# Designing a minibinder against a phage tail protein

How can a small helical protein grip a surface where greasy side chains lie among acidic and basic ones? This mostly helical site on a phage tail protein from Hyphomicrobiales poses that problem: covering nonpolar groups is generally favorable, while taking water away from charged ones has a cost. All structures and effects on binding described here are computed, and none is measured in an experiment.

Target sequence: MDLLTLQPNTITLDLKHPATGENLGVTVELRSLESDEVKAVERQLKNKALKGGRNTVTAEKIDDNTIALLSAAIVSWTFSGDANLGGDKKPACTEANKRKLLAVPALAKQIDVALGDEAAFFALSETA

Starting binder sequence: SEEDEELEELAFEYLRIALEDEEDVDEDEVAEMQRLIEKAEKINSVKARFLVALAKDVLRRRQ

The two are predicted to dock like this:
Amino acid sequence: MDLLTLQPNTITLDLKHPATGENLGVTVELRSLESDEVKAVERQLKNKALKGGRNTVTAEKIDDNTIALLSAAIVSWTFSGDANLGGDKKPACTEANKRKLLAVPALAKQIDVALGDEAAFFALSETA
Amino acid sequence: SEEDEELEELAFEYLRIALEDEEDVDEDEVAEMQRLIEKAEKINSVKARFLVALAKDVLRRRQ
Repeated sequence: MDLLTLQPNTITLDLKHPATGENLGVTVELRSLESDEVKAVERQLKNKALKGGRNTVTAEKIDDNTIALLSAAIVSWTFSGDANLGGDKKPACTEANKRKLLAVPALAKQIDVALGDEAAFFALSETA
Repeated sequence: SEEDEELEELAFEYLRIALEDEEDVDEDEVAEMQRLIEKAEKINSVKARFLVALAKDVLRRRQ
């Protein structure tokens, strides 16, 4: 294998109901936390924290930074069936809409868990 | 949760060291942060990843 071709892909994640495990009708495309896009955001947030001192390391600020990193990992999404974001059945994958979705703890958790499995970003097939 | 408590402990120790003059930070404080980093590295979450990266930068800047 040419080791220089060993680079992460995106993955797709079907968001599920936390109690039943059934698909909610939202599929999210994710990039690796090691991607250039996510690393750039991480670097920006880290630099701001080092510059800002105590006020940048409160629980609220850490949670805000976590949401920013999760948002940077979302490439796109597809809403199907009855799934909607505040009544919008075809929400554009904008920063504002990503933050609305990520404000739902059960959904943010599923994305967080998926991002923690780096091996998944080297899988050859995303169909099941 | 236990993981949240570990991350809060790391954040507190990071603040303690980041806000002190270099002369006032002793080897025991550095060792405690390193211990907390090692524990947080076992937590599989974006929050833990960010806190570890931040704490490591603080330790590296003191070398």

Each variant is made from the working design, the best binder up to that point, and is compared with it. All edits are to the binder.

1. What does Ser45Arg do in the loop before the binder's third helix? It is predicted to impair binding. Serine only grazes target Asp112, and arginine rests against it without forming a salt bridge. Meanwhile, binder Phe50 loses contact with target Lys46, and binder Leu54 with target Ala49. Those losses may outweigh the local gain in this setting.

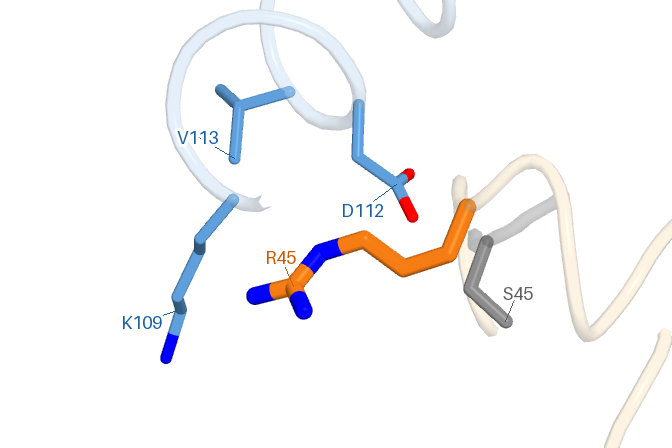
Ser45Arg, with the old side chain gray, the new one orange, and target Lys109, Asp112 and Val113 blue. Each close-up shows one of several predicted models, with close polar atoms joined by dashes; the text counts only contacts that most of the models share.

2. What follows from reversing a charge in the third helix with Arg49Glu? Computed binding goes down. Arginine lies against target Leu33 and forms salt bridges with target Glu34 and Glu42, although target Lys39 is also near. The variant cannot be placed reliably on the target, so repulsion between the new glutamate and those acids is only an inference.

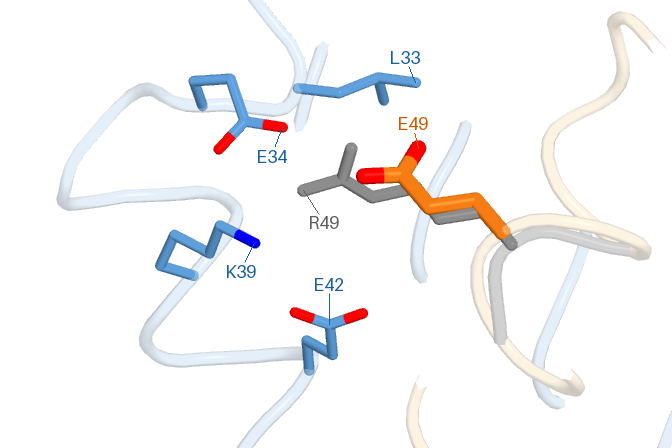
Arg49Glu with target Leu33, Glu34, Lys39 and Glu42.

3. How does Val46Leu fare at the start of the third helix? Predicted binding is greatly reduced. Valine nestles among target Leu33, Thr66, Leu69, Leu70 and Asp112, and its backbone hydrogen bonds to Asp112. No dependable complex emerges with leucine, whose extra carbon and different branching may not fit this largely nonpolar pocket.

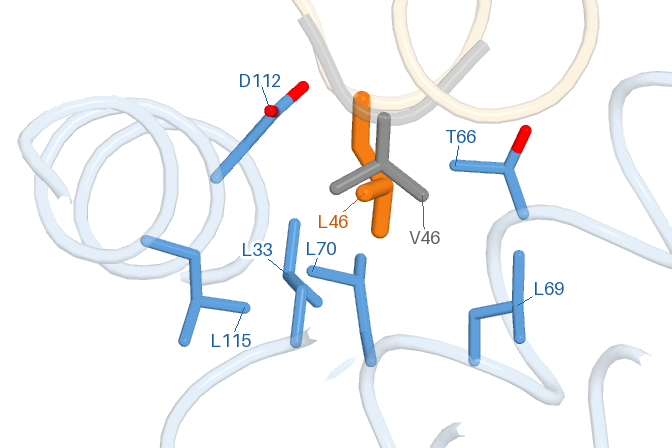
Val46Leu among target Leu33, Thr66, Leu69, Leu70 and Asp112.

4. What is the effect of Phe50Asn, one helical turn further along? It is predicted to be strongly deleterious. The phenyl ring sits against target Leu45, Lys46, Asn65 and Leu69, whereas the variant's position is uncertain. A short polar amide probably cannot replace the nonpolar surface that the ring buries.

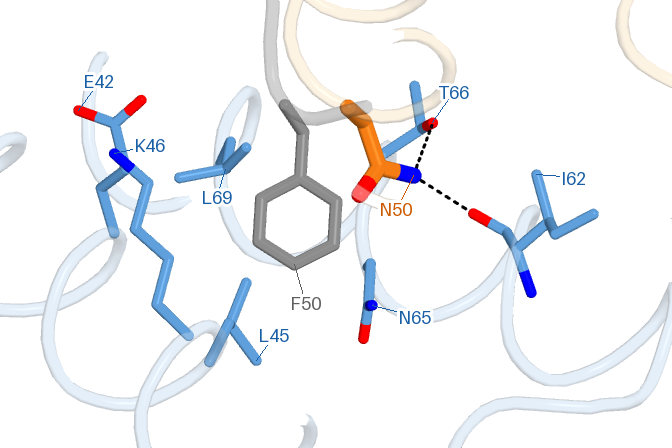
Phe50Asn with target residues including Leu45, Lys46, Asn65 and Leu69.

5. Does Leu19Phe, in the first helix, make a difference? Predicted binding is essentially unchanged. Leucine touches Arg54 in a target loop, and phenylalanine keeps that contact while adding one with target Gly53 and a backbone hydrogen bond to Arg54. Binder Arg49 also gains a hydrogen bond to the backbone of target Leu33. These additions bring no clear advantage, and the edit is not kept.

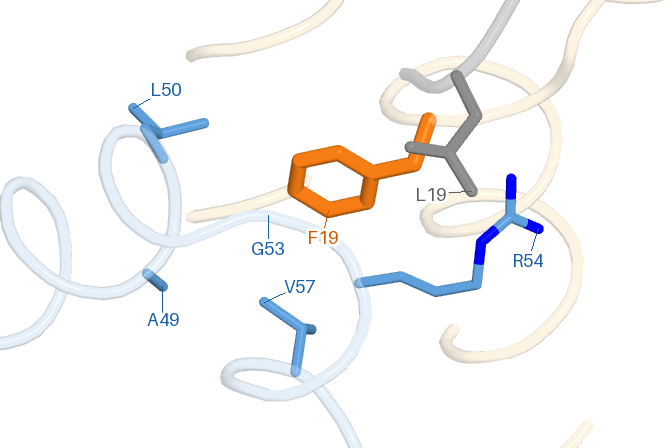
Leu19Phe beside target Gly53, Arg54 and Val57.

6. What happens when Ser45Ala removes a hydroxyl from the binder loop? The edit is expected to hurt binding. Both side chains merely brush target Asp112, so the contacts do not explain the result. Serine often stabilizes the start of a helix, which is one possible advantage over alanine here.

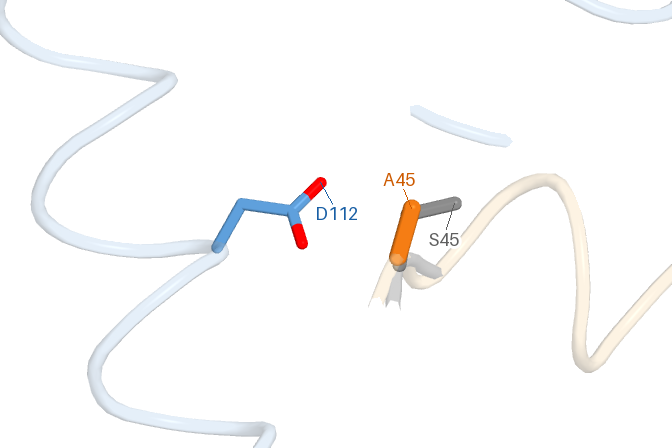
Ser45Ala beside target Asp112.

7. What happens when Tyr14Phe removes a hydroxyl from the first helix? Computed binding goes up, and this variant becomes the working design. Tyrosine leans on target Val57, while phenylalanine has no consistent partner on the target. Elsewhere, binder Arg49 gains a hydrogen bond to the backbone of target Leu33. The benefit may come indirectly from how the binder sits, but that bond also appears with the neutral Leu19Phe, so it is not a sufficient explanation.

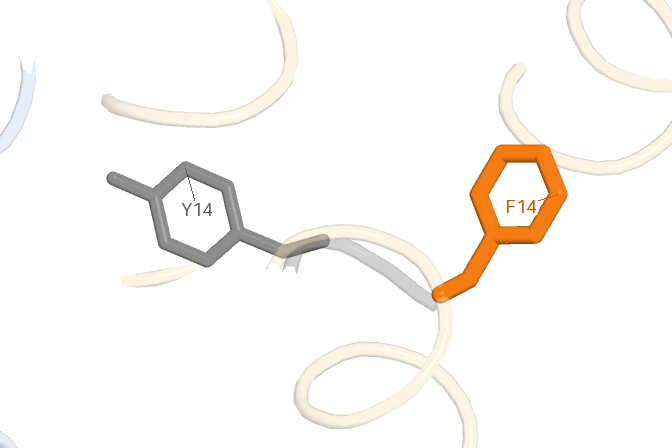
Tyr14Phe, with the old binder laid onto the new pose and no target residue close enough to draw.

8. How do Arg49Ile and Leu51Phe act together in the third helix? They are predicted to impair binding severely. In the working design, Arg49 engages target Leu33, Glu34 and Glu42, and Leu51 touches target Ile62. The variant has no trustworthy bound arrangement. Isoleucine's shape, its lack of charge or crowding by the new ring could contribute, but neither edit can be singled out.

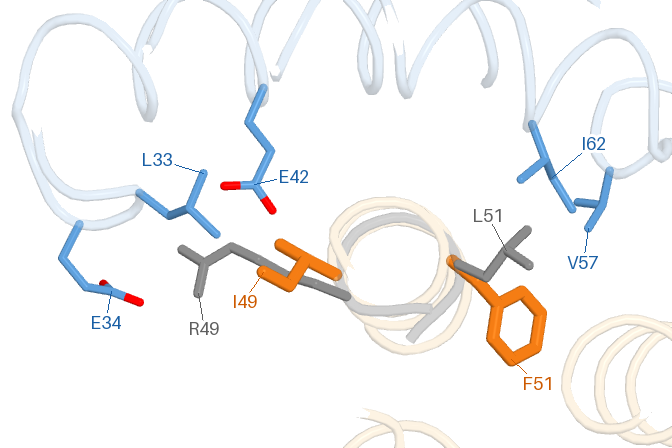
Arg49Ile and Leu51Phe with target Leu33, Glu34, Glu42, Val57 and Ile62.

9. What does Leu54Phe do further down the third helix? Predicted binding is reduced. Leucine spans target Lys46, Ala49 and Leu50, while phenylalanine retains Ala49 and Leu50 but loses Lys46. The flat ring seems to follow this stretch of target helix less well than a branched aliphatic side chain.

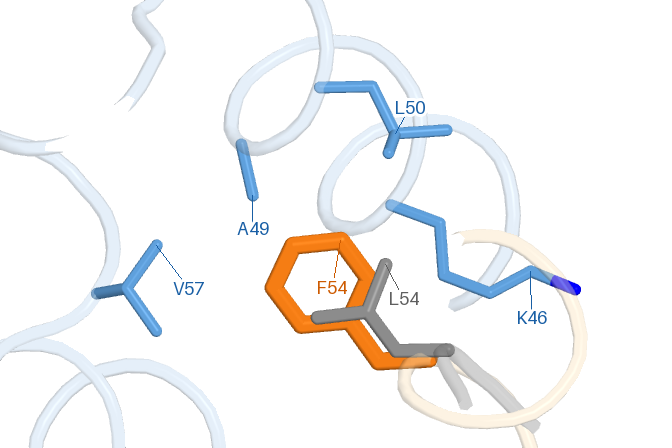
Leu54Phe with target Lys46, Ala49, Leu50 and Val57.

10. What comes of Glu20Trp in the loop after the first helix? It is predicted to be neutral. Glutamate makes no lasting contact with the target, and tryptophan reaches target Arg54. Aromatic rings often pair well with arginine, but this contact yields no evident benefit, and the working design keeps Glu20.

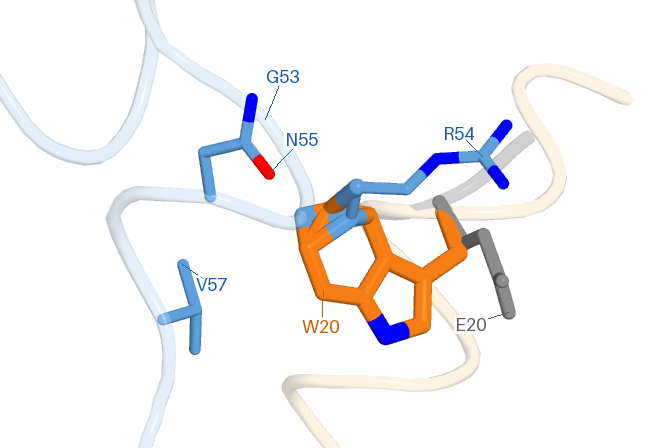
Glu20Trp beside target Gly53, Arg54, Asn55 and Val57.

11. How does the third helix respond to Phe50Gln? Computed binding drops sharply. In the working design, the ring contacts target Leu45, Lys46, Ile62, Asn65 and Leu69. With glutamine, the complex cannot be modelled with confidence. Glutamine reaches further than asparagine, yet presumably still lacks the broad nonpolar face that suits this patch.

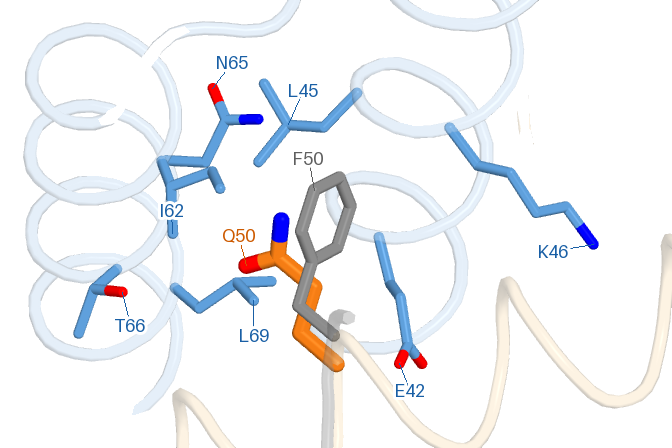
Phe50Gln with target residues including Leu45, Lys46, Ile62, Asn65 and Leu69.

12. What does a more flexible side chain do in Leu54Met? It is predicted to be deleterious. Methionine preserves leucine's contacts with target Lys46 and Ala49 but gives up target Leu50. Phenylalanine loses the opposite end of the same patch, which suggests that leucine's shape is better suited to spanning it.

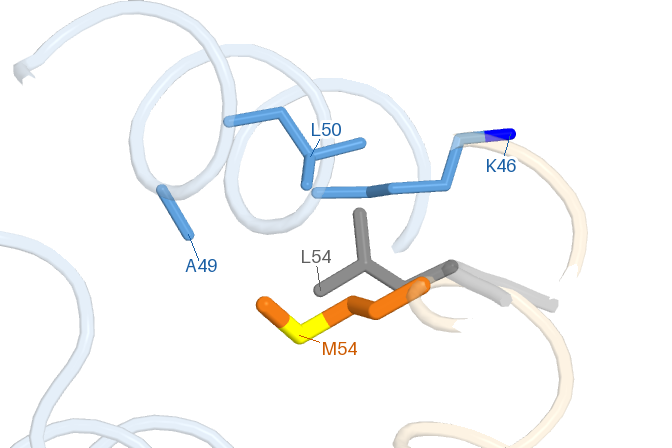
Leu54Met with target Lys46, Ala49 and Leu50.

13. What if Phe50Met exchanges the ring for a nonpolar chain? This is expected to hurt binding greatly. Phenylalanine fills the space among target Leu45, Lys46, Ile62, Asn65 and Leu69, and the methionine variant finds no well-defined placement. Hydrophobic character alone appears insufficient, so the size and rigidity of the ring probably matter too.

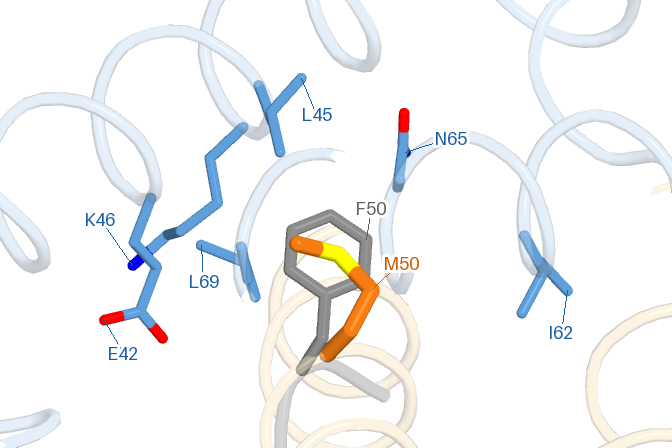
Phe50Met with target Glu42, Leu45, Lys46, Ile62, Asn65 and Leu69.

14. What is the result of removing a third-helix charge with Lys47Met? Predicted binding is reduced. Methionine touches target Ile62 as lysine does, but cannot keep the salt bridge to target Asp63. The hydrogen bond from binder Arg49 to the backbone of target Leu33 also disappears. Lysine's charged tip thus seems to add something beyond its hydrocarbon stem.

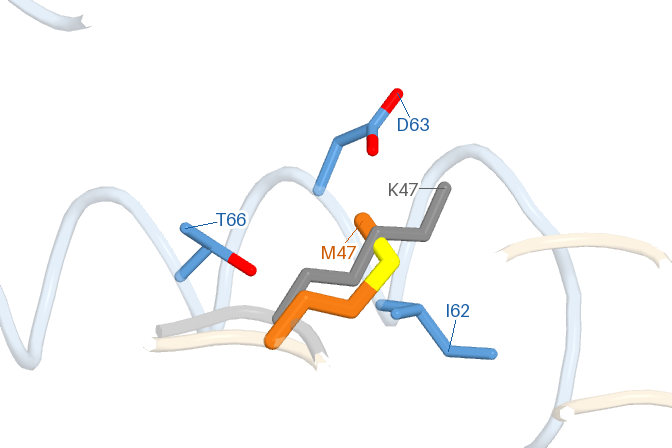
Lys47Met with target Ile62, Asp63 and Thr66.

15. What is the result of removing a nearby charge with Arg49Met? Computed binding stays about level, and the edit is not carried forward. Methionine remains against target Leu33, without arginine's hydrogen bond to that residue or its salt bridges to target Glu34 and Glu42. Those polar contacts may offer little net gain once the cost of shedding water is paid. The earlier Arg49Glu result therefore probably reflects the added negative charge more than the lost bridges.

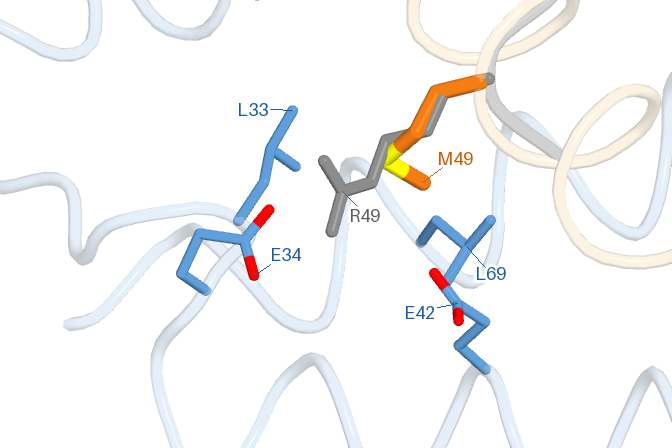
Arg49Met with target Leu33, Glu34, Glu42 and Leu69.

16. How does the charge reversal Lys47Glu fare? It is predicted to impair binding. Contact with target Ile62 survives, but the salt bridge to target Asp63 gives way to a close approach of negative charges. Together with Lys47Met, this points to a preference for a positive side chain here.

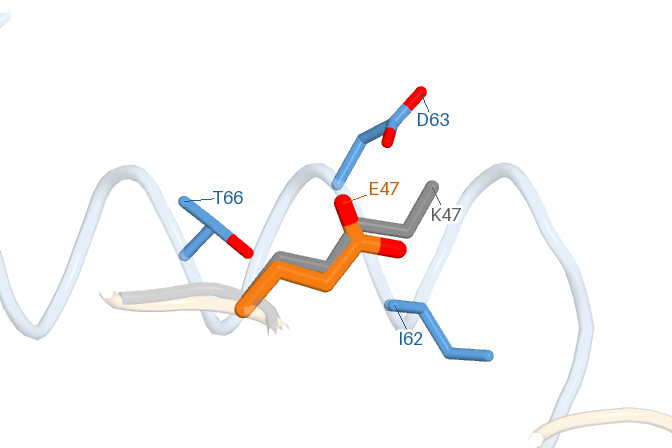
Lys47Glu with target Ile62, Asp63 and Thr66.

17. What do Arg16Met in the first helix and Phe50Lys in the third do in combination? Computed binding falls steeply. Arg16 has no persistent target contact, whereas Phe50 covers the patch around target Leu45, Ile62 and Leu69. The variant's binding geometry is unresolved. Given the other replacements of Phe50, losing the ring is the likelier cause, though Arg16Met is not tested alone.

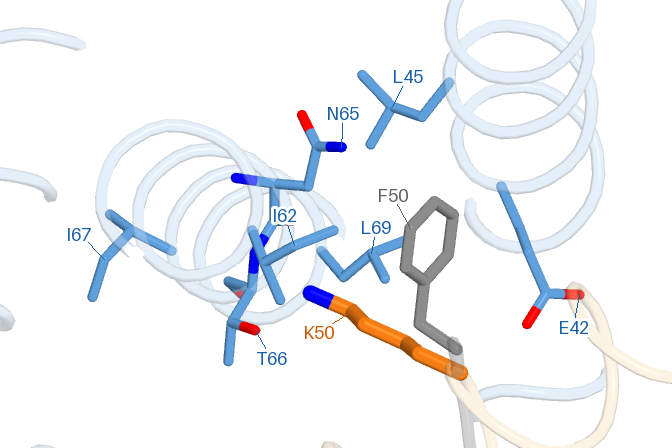
Phe50Lys, with the variant laid onto the earlier design's pose, near target Leu45, Ile62, Asn65 and Leu69.

18. What do Ala53Val and Asp57Glu do together in the third helix? They are predicted to improve binding, and both enter the working design. Alanine scarcely reaches target Glu42 and Lys46, while valine settles against them. Glutamate keeps aspartate's contacts with target Lys46 and Leu50, including the salt bridge to Lys46. Fuller packing by valine or the longer reach of glutamate could explain the gain, and their shares cannot be separated.

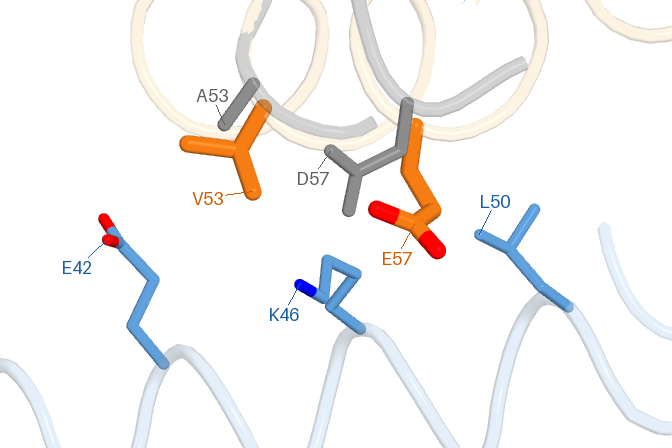
Ala53Val and Asp57Glu with target Glu42, Lys46 and Leu50.

19. What does Ser45Arg do in the binder loop of this working design? Predicted binding is greatly improved, and the edit is kept. Where serine only skims target Asp112, arginine now lies against it and forms a salt bridge, despite the like charge of target Lys109 nearby. The first helix also gains contacts: binder Asp4 pairs with target Lys109, binder Phe14 meets target Ile62, and binder Leu15 meets target Thr58. In the starting design, the same edit forms no such bridge and lowers computed binding. The intervening Tyr14Phe, Ala53Val and Asp57Glu may allow a seating that suits arginine, though which of them matters is unknown.

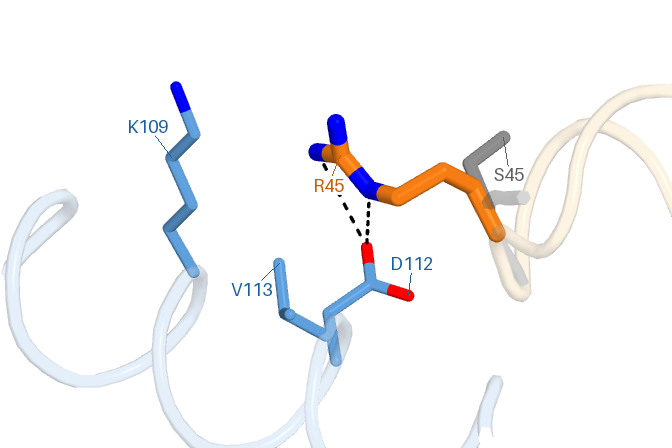
Ser45Arg with target Lys109, Asp112 and Val113.

The best design overall carries Tyr14Phe, Ser45Arg, Ala53Val and Asp57Glu. Its predicted binding is far better than that of the starting design, and its interface is modelled with confidence.

Final binder sequence: SEEDEELEELAFEFLRIALEDEEDVDEDEVAEMQRLIEKAEKINRVKARFLVVLAKEVLRRRQ

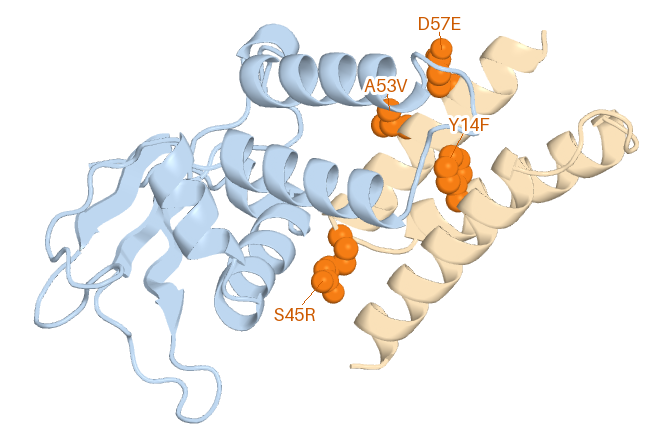
The whole final complex, with the target pale blue, the binder pale orange and side chains that differ from the start shown as orange spheres.

What does this target want from a binder? The predictions favor a closely fitted nonpolar face on the binder's third helix. Compact Val46 occupies the pocket by target Leu33, Leu69 and Leu70, aromatic Phe50 covers target Leu45 and Leu69, and Leu54 spans target Lys46 and Leu50. Binder Val53 and Glu57 are favored as a pair around target Lys46.

Around that face, the predictions favor positive side chains opposite the target's aspartates: binder Lys47 for Asp63 and, with the other retained edits present, binder Arg45 for Asp112. Binder position 49 accepts arginine or methionine, both long enough to lie against target Leu33. In the first helix, phenylalanine is preferred to tyrosine at position 14, while aromatic rings at positions 19 and 20 add no clear predicted benefit.

The predictions argue most strongly against swapping binder Val46 for leucine or giving up the ring of Phe50. They also disfavor acids at binder positions 47 and 49, methionine at 47, alanine in place of Ser45, and phenylalanine or methionine at 54.